Student: How does a binder get a grip on a protein surface that mixes charged side chains, which are comfortable in water, with hydrophobic ones that favor burial? The target is ferrous iron transport protein A from Actinomycetota, and the binder is a nanobody.

The target sequence is MGPRHGQGKHSAGRRNSEVVRLGDLKPGTTGTIQRLSCNRRLRRRLMNMGVVAGTPFEIERVAPLGDPVELKLKDFHLTLRNEEAGDIWVEVDDE

The starting nanobody is QVKLEESGGGLVQAGGSLRLSCAASERLSDSSAVAWFRQAPGAEREFVAVIILFTGNTYYADSVKGRFTISRDNAKVTVYLQMNNLKREDTAVYFCAVQKRYSRFRSEETYDYWGQGTQVTVSS

Modelled complex:
């Protein structure tokens, strides 16, 4: 299930962040992986490549129909189908 | 292609209330965020409030927290800004803005579509 309704974030902080689906992000957006709620095969593949909670990423491209989504990680590029990207939860910093 | 129309602006006495509406020309998807920005004469446009359509979470500039409330209708076509306890420093042109895919939501450059703005003037 996706996140529930709530008021703003609890963290007292200099900045706000939001947990959203990777597949909904605009090109140029950066953030960190928060949770891999994708199927077991994809999760294992991502973990074997070092993509885990806390991994930073950048959205490089989103094809015109929203599928696929291309992201940049520390050392490589990864292309995901929309359905795959929709099951990966990420935290987007407001800088 | 998304067109935004603000309404509800006007002249109000300090301490009063006003409700702004932003009507979108099409239903906004859950991947969208909708924000209000404002610009006082001679100032840079500044962030006021945002609602993240997927989660329903809302965020506010410190200067308006506790006084302003952003909300949406169930059809996700109209977003509202309820402004209470208005102060002279709230006088500005208020703009509705939409980012169709999430990004940094306090930064005006990440918003793709903008309304023409509606004037709010708070008199003493």
């Amino acid at each position: 299930m996706g996140p529930r309704h709530g008021q703003g974030k609890h963290s007292a902080g200099r900045r706000n962040s939001e947990v959203v689906r990777l597949g909904d992000l605009k090109p140029g957006t950066t953030g960190t992986i928060q949770r891999l709620s994708c199927n077991r095969r994809l999760r294992r593949r991502l973990m074997n490549m070092g993509v885990v909670a806390g991994t930073p990423f950048e959205i490089e491209r989103v094809a015109p129909l929203g599928d696929p989504v291309e992201l940049k990680l520390k050392d490589f590029h990864l292309t995901l189908r929309n359905e795959e990207a929709g099951d990966i939860w990420v935290e987007v910093d407001d800088e | 292609q998304v067109k935004l129309e603000e309404s509800g602006g006007g002249l109000v006495q300090a301490g009063g209330s006003l409700r702004l509406s932003c009507a979108a020309s099409e239903r906004l998807s859950d991947s969208s965020a909708v924000a209000w920005f404002r610009q006082a004469p001679g100032a840079e446009r500044e962030f006021v409030a945002v609602i993240i359509l997927f989660t329903g979470n809302t965020y506010y500039a410190d200067s308006v927290k506790g006084r302003f409330t952003i909300s949406r209708d169930n059809a996700k076509v109209t977003v509202y800004l309820q402004m209470n306890n208005l102060k002279r420093e709230d006088t500005a042109v208020y703009f509705c803005a939409v980012q169709k895919r999430y990004s940094r939501f306090r930064s005006e450059e990440t918003y793709d579509y903008w309304g023409q703005g509606t004037q709010v003037t708070v008199s003493s």

Tutor: It needs to cover hydrophobic groups while leaving polar ones with partners. Every structure and every effect on binding we discuss is computed, not measured. Residues are numbered sequentially along each chain, without an antibody numbering scheme. Mutations are always in the binder, and each variant is compared with the reference, the best design so far. That is initially the starting nanobody, which has no reliably predicted placement on the target.

Student: What do R101Y and S103T do in CDR3?

Tutor: The variant ranks worse. It trades a positive charge for an aromatic ring and adds a methyl group nearby, but neither design docks convincingly, so there are no dependable contacts to explain the drop.

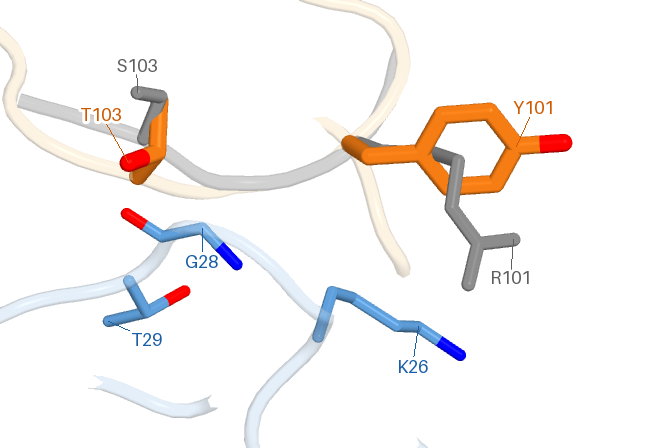
R101Y and S103T near target Lys26, Gly28 and Thr29, with the old binder laid onto the new pose; in close-ups, old side chains are gray, new ones orange and target residues blue. In every panel, a dashed line is a polar contact in that particular model; the text counts only contacts that most of the models share.

Student: And Y102G with F105Y, in the same loop?

Tutor: This pair also scores below the start. One ring disappears and another gains a hydroxyl, but the placement remains too uncertain to say why that is unfavorable.

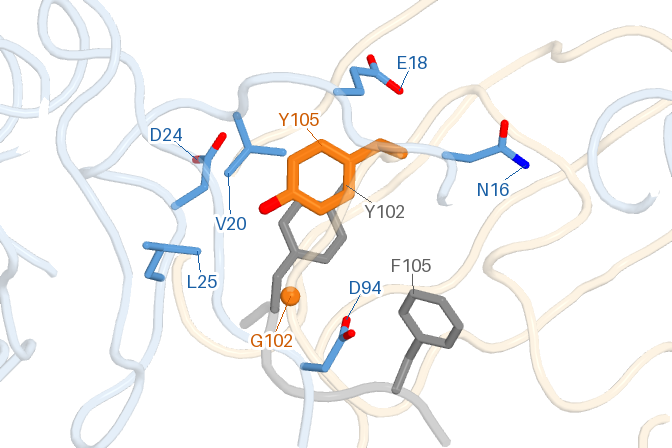
Y102G and F105Y with target Asn16, Glu18, Val20, Asp24, Leu25 and Asp94.

Student: What about S31H in CDR1 with Y102I in CDR3?

Tutor: The modelled interaction gets stronger, and a credible pose appears. Binder His31 hydrogen-bonds to target Asp24. Binder Ile102 rests against target Val20, Asp24 and Leu25, while its main chain hydrogen-bonds to the main chain of Asp24 and Lys26, and also to Thr29. A branched hydrocarbon plausibly suits that valine and leucine, though we cannot divide the credit. Both mutations enter the reference.

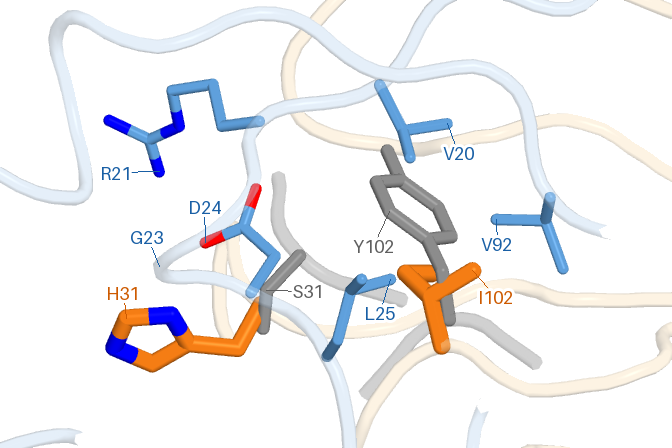
S31H and Y102I with target Val20, Arg21, Gly23, Asp24, Leu25 and Val92.

Student: How does T55S in CDR2 fare alongside R106K in CDR3?

Tutor: It ranks worse. Binder Thr55 lies against target Trp89, whereas the serine touches and hydrogen-bonds to target Asp24. Binder Arg106 only grazes target Asp94, and the lysine finds no lasting partner. The nanobody adopts a different pose, so the loss is hard to assign to either side chain.

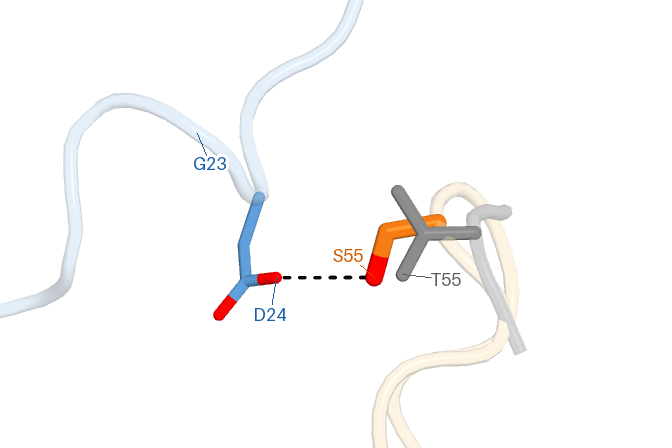
T55S near target Gly23 and Asp24, with the old binder laid onto the new pose.

Student: What happens with F54S alone, in CDR2?

Tutor: The variant scores far above the reference. Binder Phe54 leans on target Arg21 and Trp89; the serine instead hydrogen-bonds to target Asp24, and binder Thr55 now reaches Arg21. The gain comes despite the loss of backbone hydrogen bonds from binder Ile102 to target Thr29 and from binder Thr110 to target Lys26. A small hydroxyl group seems to suit the nearby carboxylate better than a bulky ring suits this spot. F54S is carried forward.

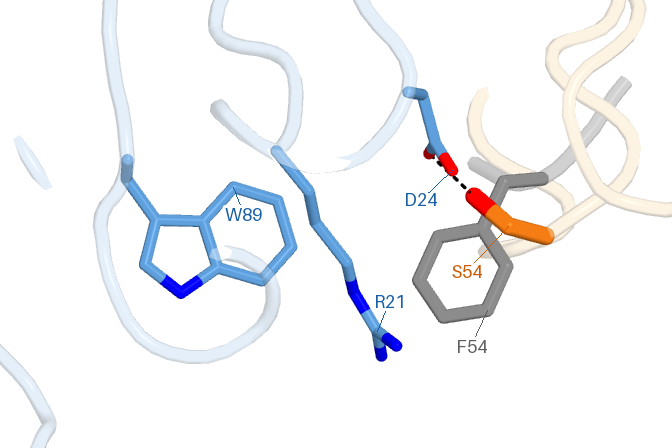
F54S with target Arg21, Asp24 and Trp89.

Student: Suppose we combine H31S with R101K.

Tutor: The modelled interaction gets much weaker, and no trustworthy pose remains. In the reference, binder His31 hydrogen-bonds to target Asp24 and the backbone of Gly23. Binder Arg101 hydrogen-bonds to the backbone of target Gly23 and Leu25 and lies along Asp24, Leu25, Lys26 and Val62. Serine has less reach than histidine, and lysine keeps the charge without arginine's broad array of donors. Either change could be responsible.

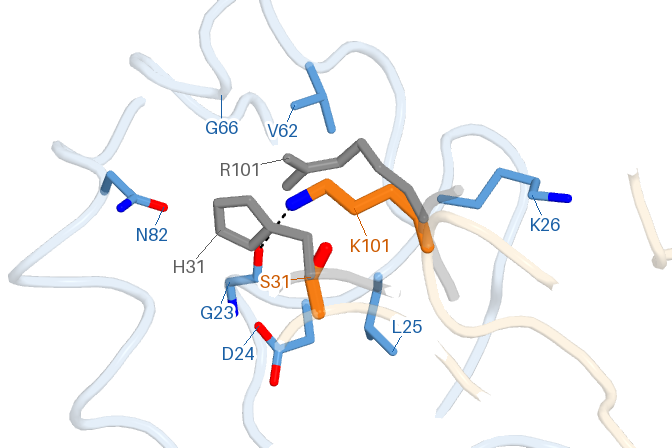
H31S and R101K with target Gly23, Asp24, Leu25, Lys26, Val62 and Asn82.

Student: What comes of S54G and Y59V, both in CDR2?

Tutor: They are expected to hurt. Binder Gly54 loses the hydrogen bond to target Asp24 and just brushes Arg21. Binder Tyr59 hydrogen-bonds to the backbone of target Ser17 and Val19 and touches Ser17 and Glu18; valine keeps only the Glu18 contact. New contacts elsewhere, including a hydrogen bond from binder Asn57 to the target's Val19 backbone, apparently do not compensate.

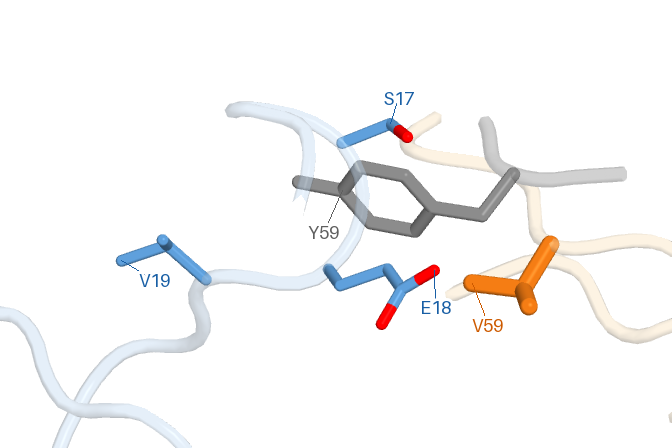
Y59V with target Ser17, Glu18 and Val19.

Student: And I102V together with F105G?

Tutor: That ranks far worse, with no dependable docking. Valine shortens binder Ile102, which covers target Val20, Asp24 and Leu25, and glycine removes the ring that binder Phe105 sets against target Glu18. Lost packing in CDR3 is a reasonable explanation, but the two effects are not separated.

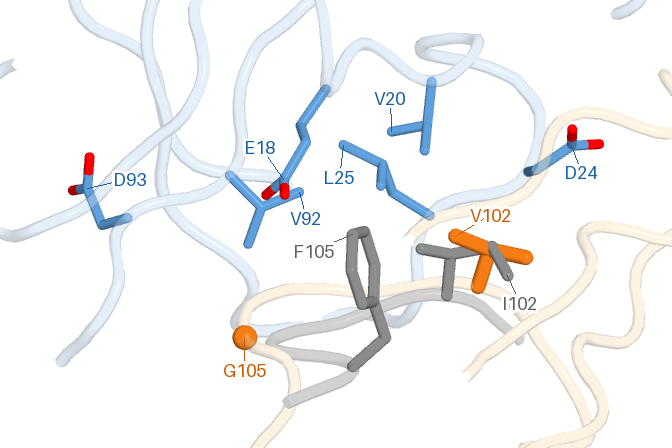
I102V and F105G near target Glu18, Val20, Asp24 and Leu25, with the variant laid onto the earlier design's pose.

Student: How about S54N with R101Y?

Tutor: The pair scores well below the reference, and the pose shifts. Binder Asn54 still hydrogen-bonds to target Asp24 and also presses against it. Binder Tyr101 touches target Leu25 and Lys26, but lacks arginine's backbone hydrogen bonds and its contacts with Asp24 and Val62.

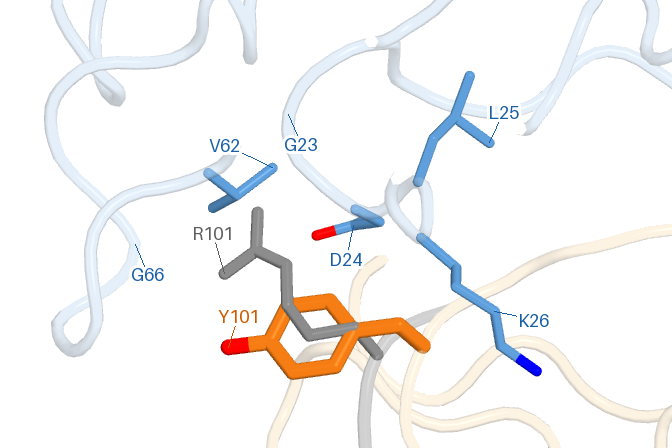
R101Y in the double variant, with target Gly23, Asp24, Leu25, Lys26, Val62 and Gly66.

Student: What does R101Y do by itself?

Tutor: It ranks worse, though less severely than the pair. The tyrosine again retains only target Leu25 and Lys26. Binder Ile102 regains its hydrogen bond to target Thr29 and binder Ser103 meets target Lys26, yet these seem a poor exchange for arginine's hold on the backbone. The comparison also suggests that S54N adds its own cost alongside Tyr101, so a hydrogen bond from position 54 may not suffice without the right size.

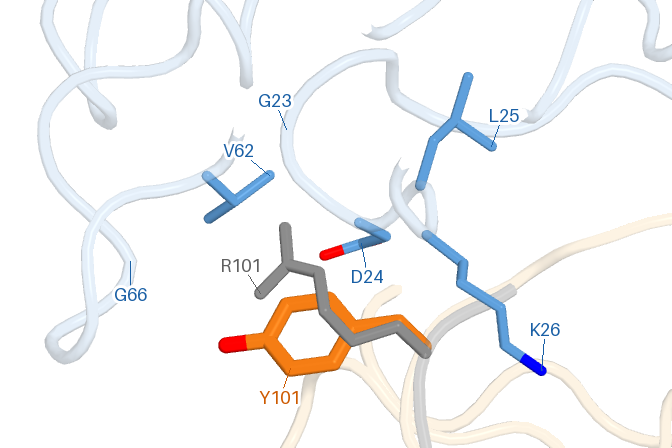
R101Y alone, with target Gly23, Asp24, Leu25, Lys26, Val62 and Gly66.

Student: What if both neighbors become leucine, R101L and I102L?

Tutor: The predicted interaction weakens sharply, and the placement becomes uncertain. At binder position 101, leucine cannot offer side-chain hydrogen bonds to target Gly23 and Leu25. At 102 it keeps isoleucine's size but moves the branch, which might disturb the fit against target Val20 and Leu25. The first change could account for the result without the second.

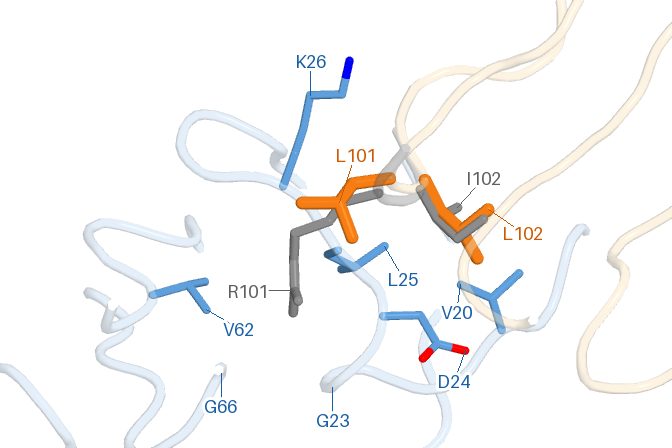
R101L and I102L with target Val20, Gly23, Asp24, Leu25, Lys26 and Val62.

Student: And R104I, farther along CDR3?

Tutor: This single mutation is expected to hurt badly, leaving no convincing pose. Binder Arg104 lies against target Asp93, Asp94 and Glu95. No specific salt bridge is predicted, but a long, positive side chain probably complements this acidic stretch in a way a short hydrocarbon cannot.

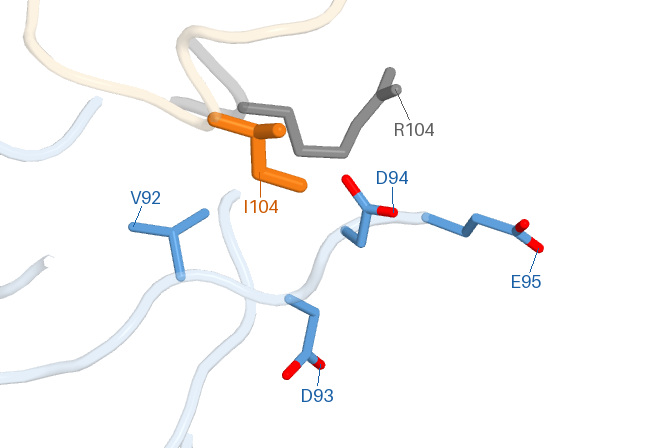
R104I near target Val92, Asp93, Asp94 and Glu95, with the variant laid onto the earlier design's pose.

Student: What is the effect of N57M and Y59F in CDR2?

Tutor: The ranking is essentially unchanged, so the reference stays. Binder Asn57 makes only glancing contact with target Val19 and Trp89, while methionine settles against Trp89. Binder Phe59 keeps target Glu18 but, without a hydroxyl, loses the backbone hydrogen bonds to Ser17 and Val19. A gain may offset a loss, or both may matter little.

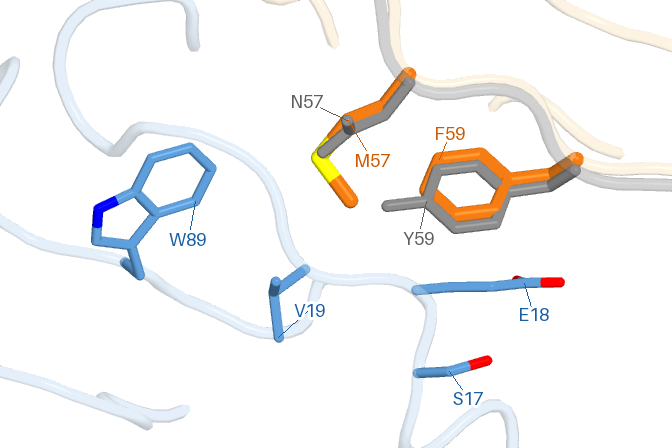
N57M and Y59F with target Ser17, Glu18, Val19 and Trp89.

Student: Where does H31D with I102G land?

Tutor: Far below the reference, and without a reliable pose. Aspartate at binder position 31 would put a negative charge near target Asp24, histidine's hydrogen-bond partner. Glycine at 102 removes the side chain covering target Val20 and Leu25 and may loosen the loop. Both are plausible causes.

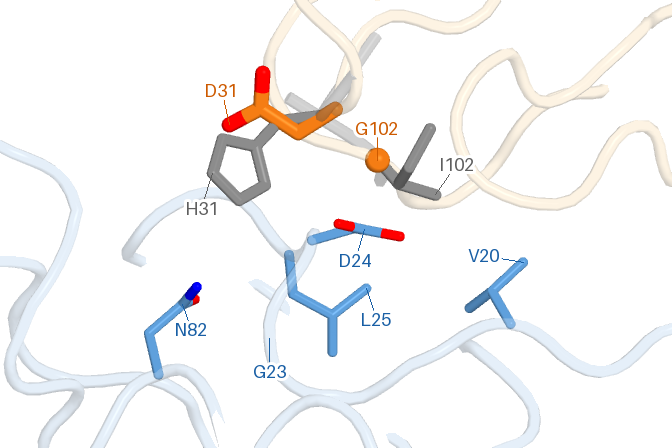
H31D and I102G near target Val20, Gly23, Asp24, Leu25 and Asn82, with the variant laid onto the earlier design's pose.

Student: And Y59F paired with R101E?

Tutor: The modelled interaction gets much weaker. Binder Glu101 touches only target Lys26, and binder Ile102 loses target Val20. Binder Phe59 contacts target Ser17 through Val20 without tyrosine's hydrogen bonds, although binder Asn57 picks up one to the Val19 backbone. I suspect the charge reversal, since glutamate cannot donate to backbone carbonyls and Y59F is tolerated beside N57M, but this pair does not isolate it.

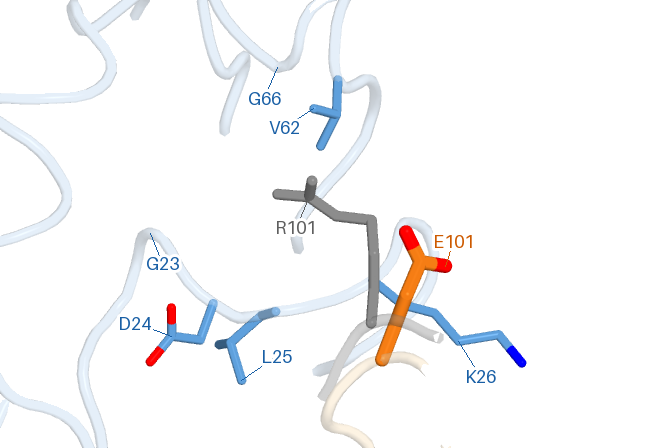
R101E with target Gly23, Asp24, Leu25, Lys26 and Val62.

Student: What do I52L and T55S do in CDR2?

Tutor: Together they are expected to help, and both join the reference. Binder Leu52 contacts target Val20, as isoleucine does. Binder Ser55 keeps target Trp89 but releases Arg21, which now hydrogen-bonds to binder Ser54. The reshaping may make room for that bond. T55S also appears in the unfavorable pair with R106K, on a different background, so it cannot be called helpful in itself.

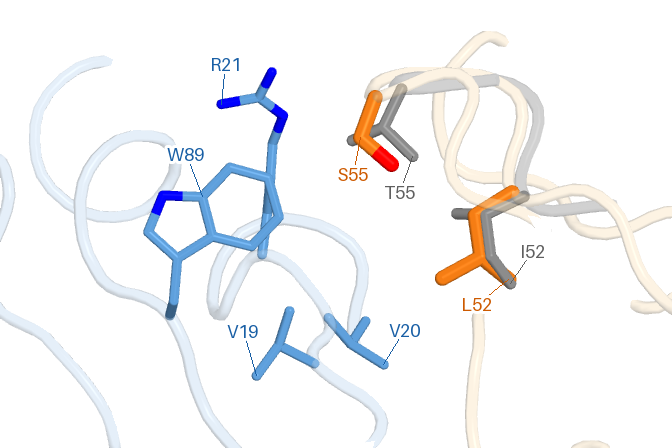
I52L and T55S with target Val19, Val20, Arg21 and Trp89.

Student: How does Y59F do with R104Y?

Tutor: It ranks far worse, and the docking is no longer dependable. Phenylalanine lacks the hydroxyl with which binder Tyr59 bonds to the target's Val19 backbone. Tyrosine at binder position 104 removes the positive charge beside target Asp93, Asp94 and Glu95. That echoes R104I, though Y59F may contribute.

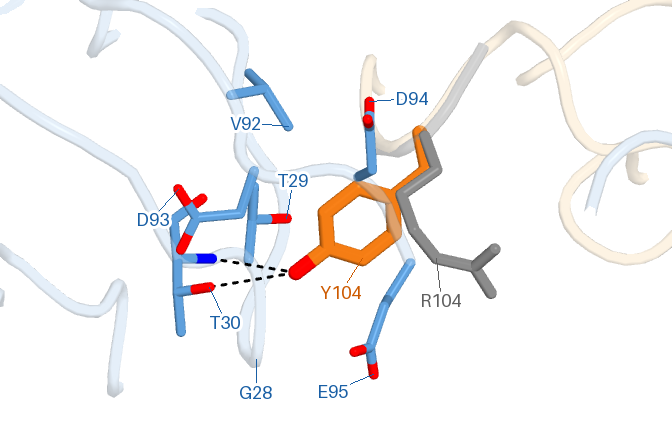
R104Y with target Thr29, Val92, Asp93, Asp94 and Glu95.

Student: Which design comes out best overall?

Tutor: The one carrying S31H, I52L, F54S, T55S and Y102I. It ranks far above the start and has a confidently predicted interface, although whether it really binds is unknown.

Its sequence is QVKLEESGGGLVQAGGSLRLSCAASERLSDHSAVAWFRQAPGAEREFVAVILLSSGNTYYADSVKGRFTISRDNAKVTVYLQMNNLKREDTAVYFCAVQKRISRFRSEETYDYWGQGTQVTVSS

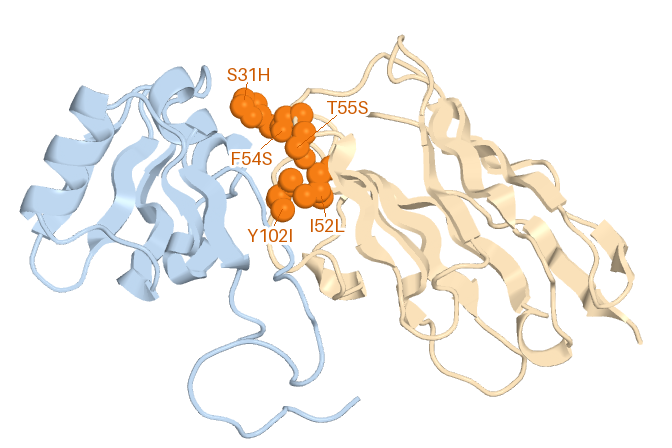
The whole final complex, with the target pale blue, the binder pale orange and side chains that differ from the start as orange spheres.

Student: So what does this target want from a binder?

Tutor: The predictions favor hydrogen-bond donors around target Gly23 to Leu25: histidine at binder position 31, a small serine at 54 that reaches both Asp24 and Arg21, and arginine at 101 for the exposed backbone. They favor hydrophobic cover for target Val20 from binder Leu52, Ile102 and Phe105, with Ile102 also pairing main chain to main chain.

Around that center, the modelled binder offers positive charge to acidic groups, with its Arg104 beside target Asp93 to Glu95 and its Arg106 in a salt bridge with target Glu18. Framework Asp62 forms another with target Arg14. Binder Ser55 touches target Trp89, and binder Tyr59 bonds to the target's Val19 backbone, though its hydroxyl can be spared alongside Met57.

The clearest things to avoid, from single mutations, are phenylalanine at binder position 54, tyrosine in place of Arg101 and isoleucine in place of Arg104. On the less direct evidence of pairs, the predictions also disfavor shrinking binder Ile102 or Phe105, and placing acidic side chains near target Asp24.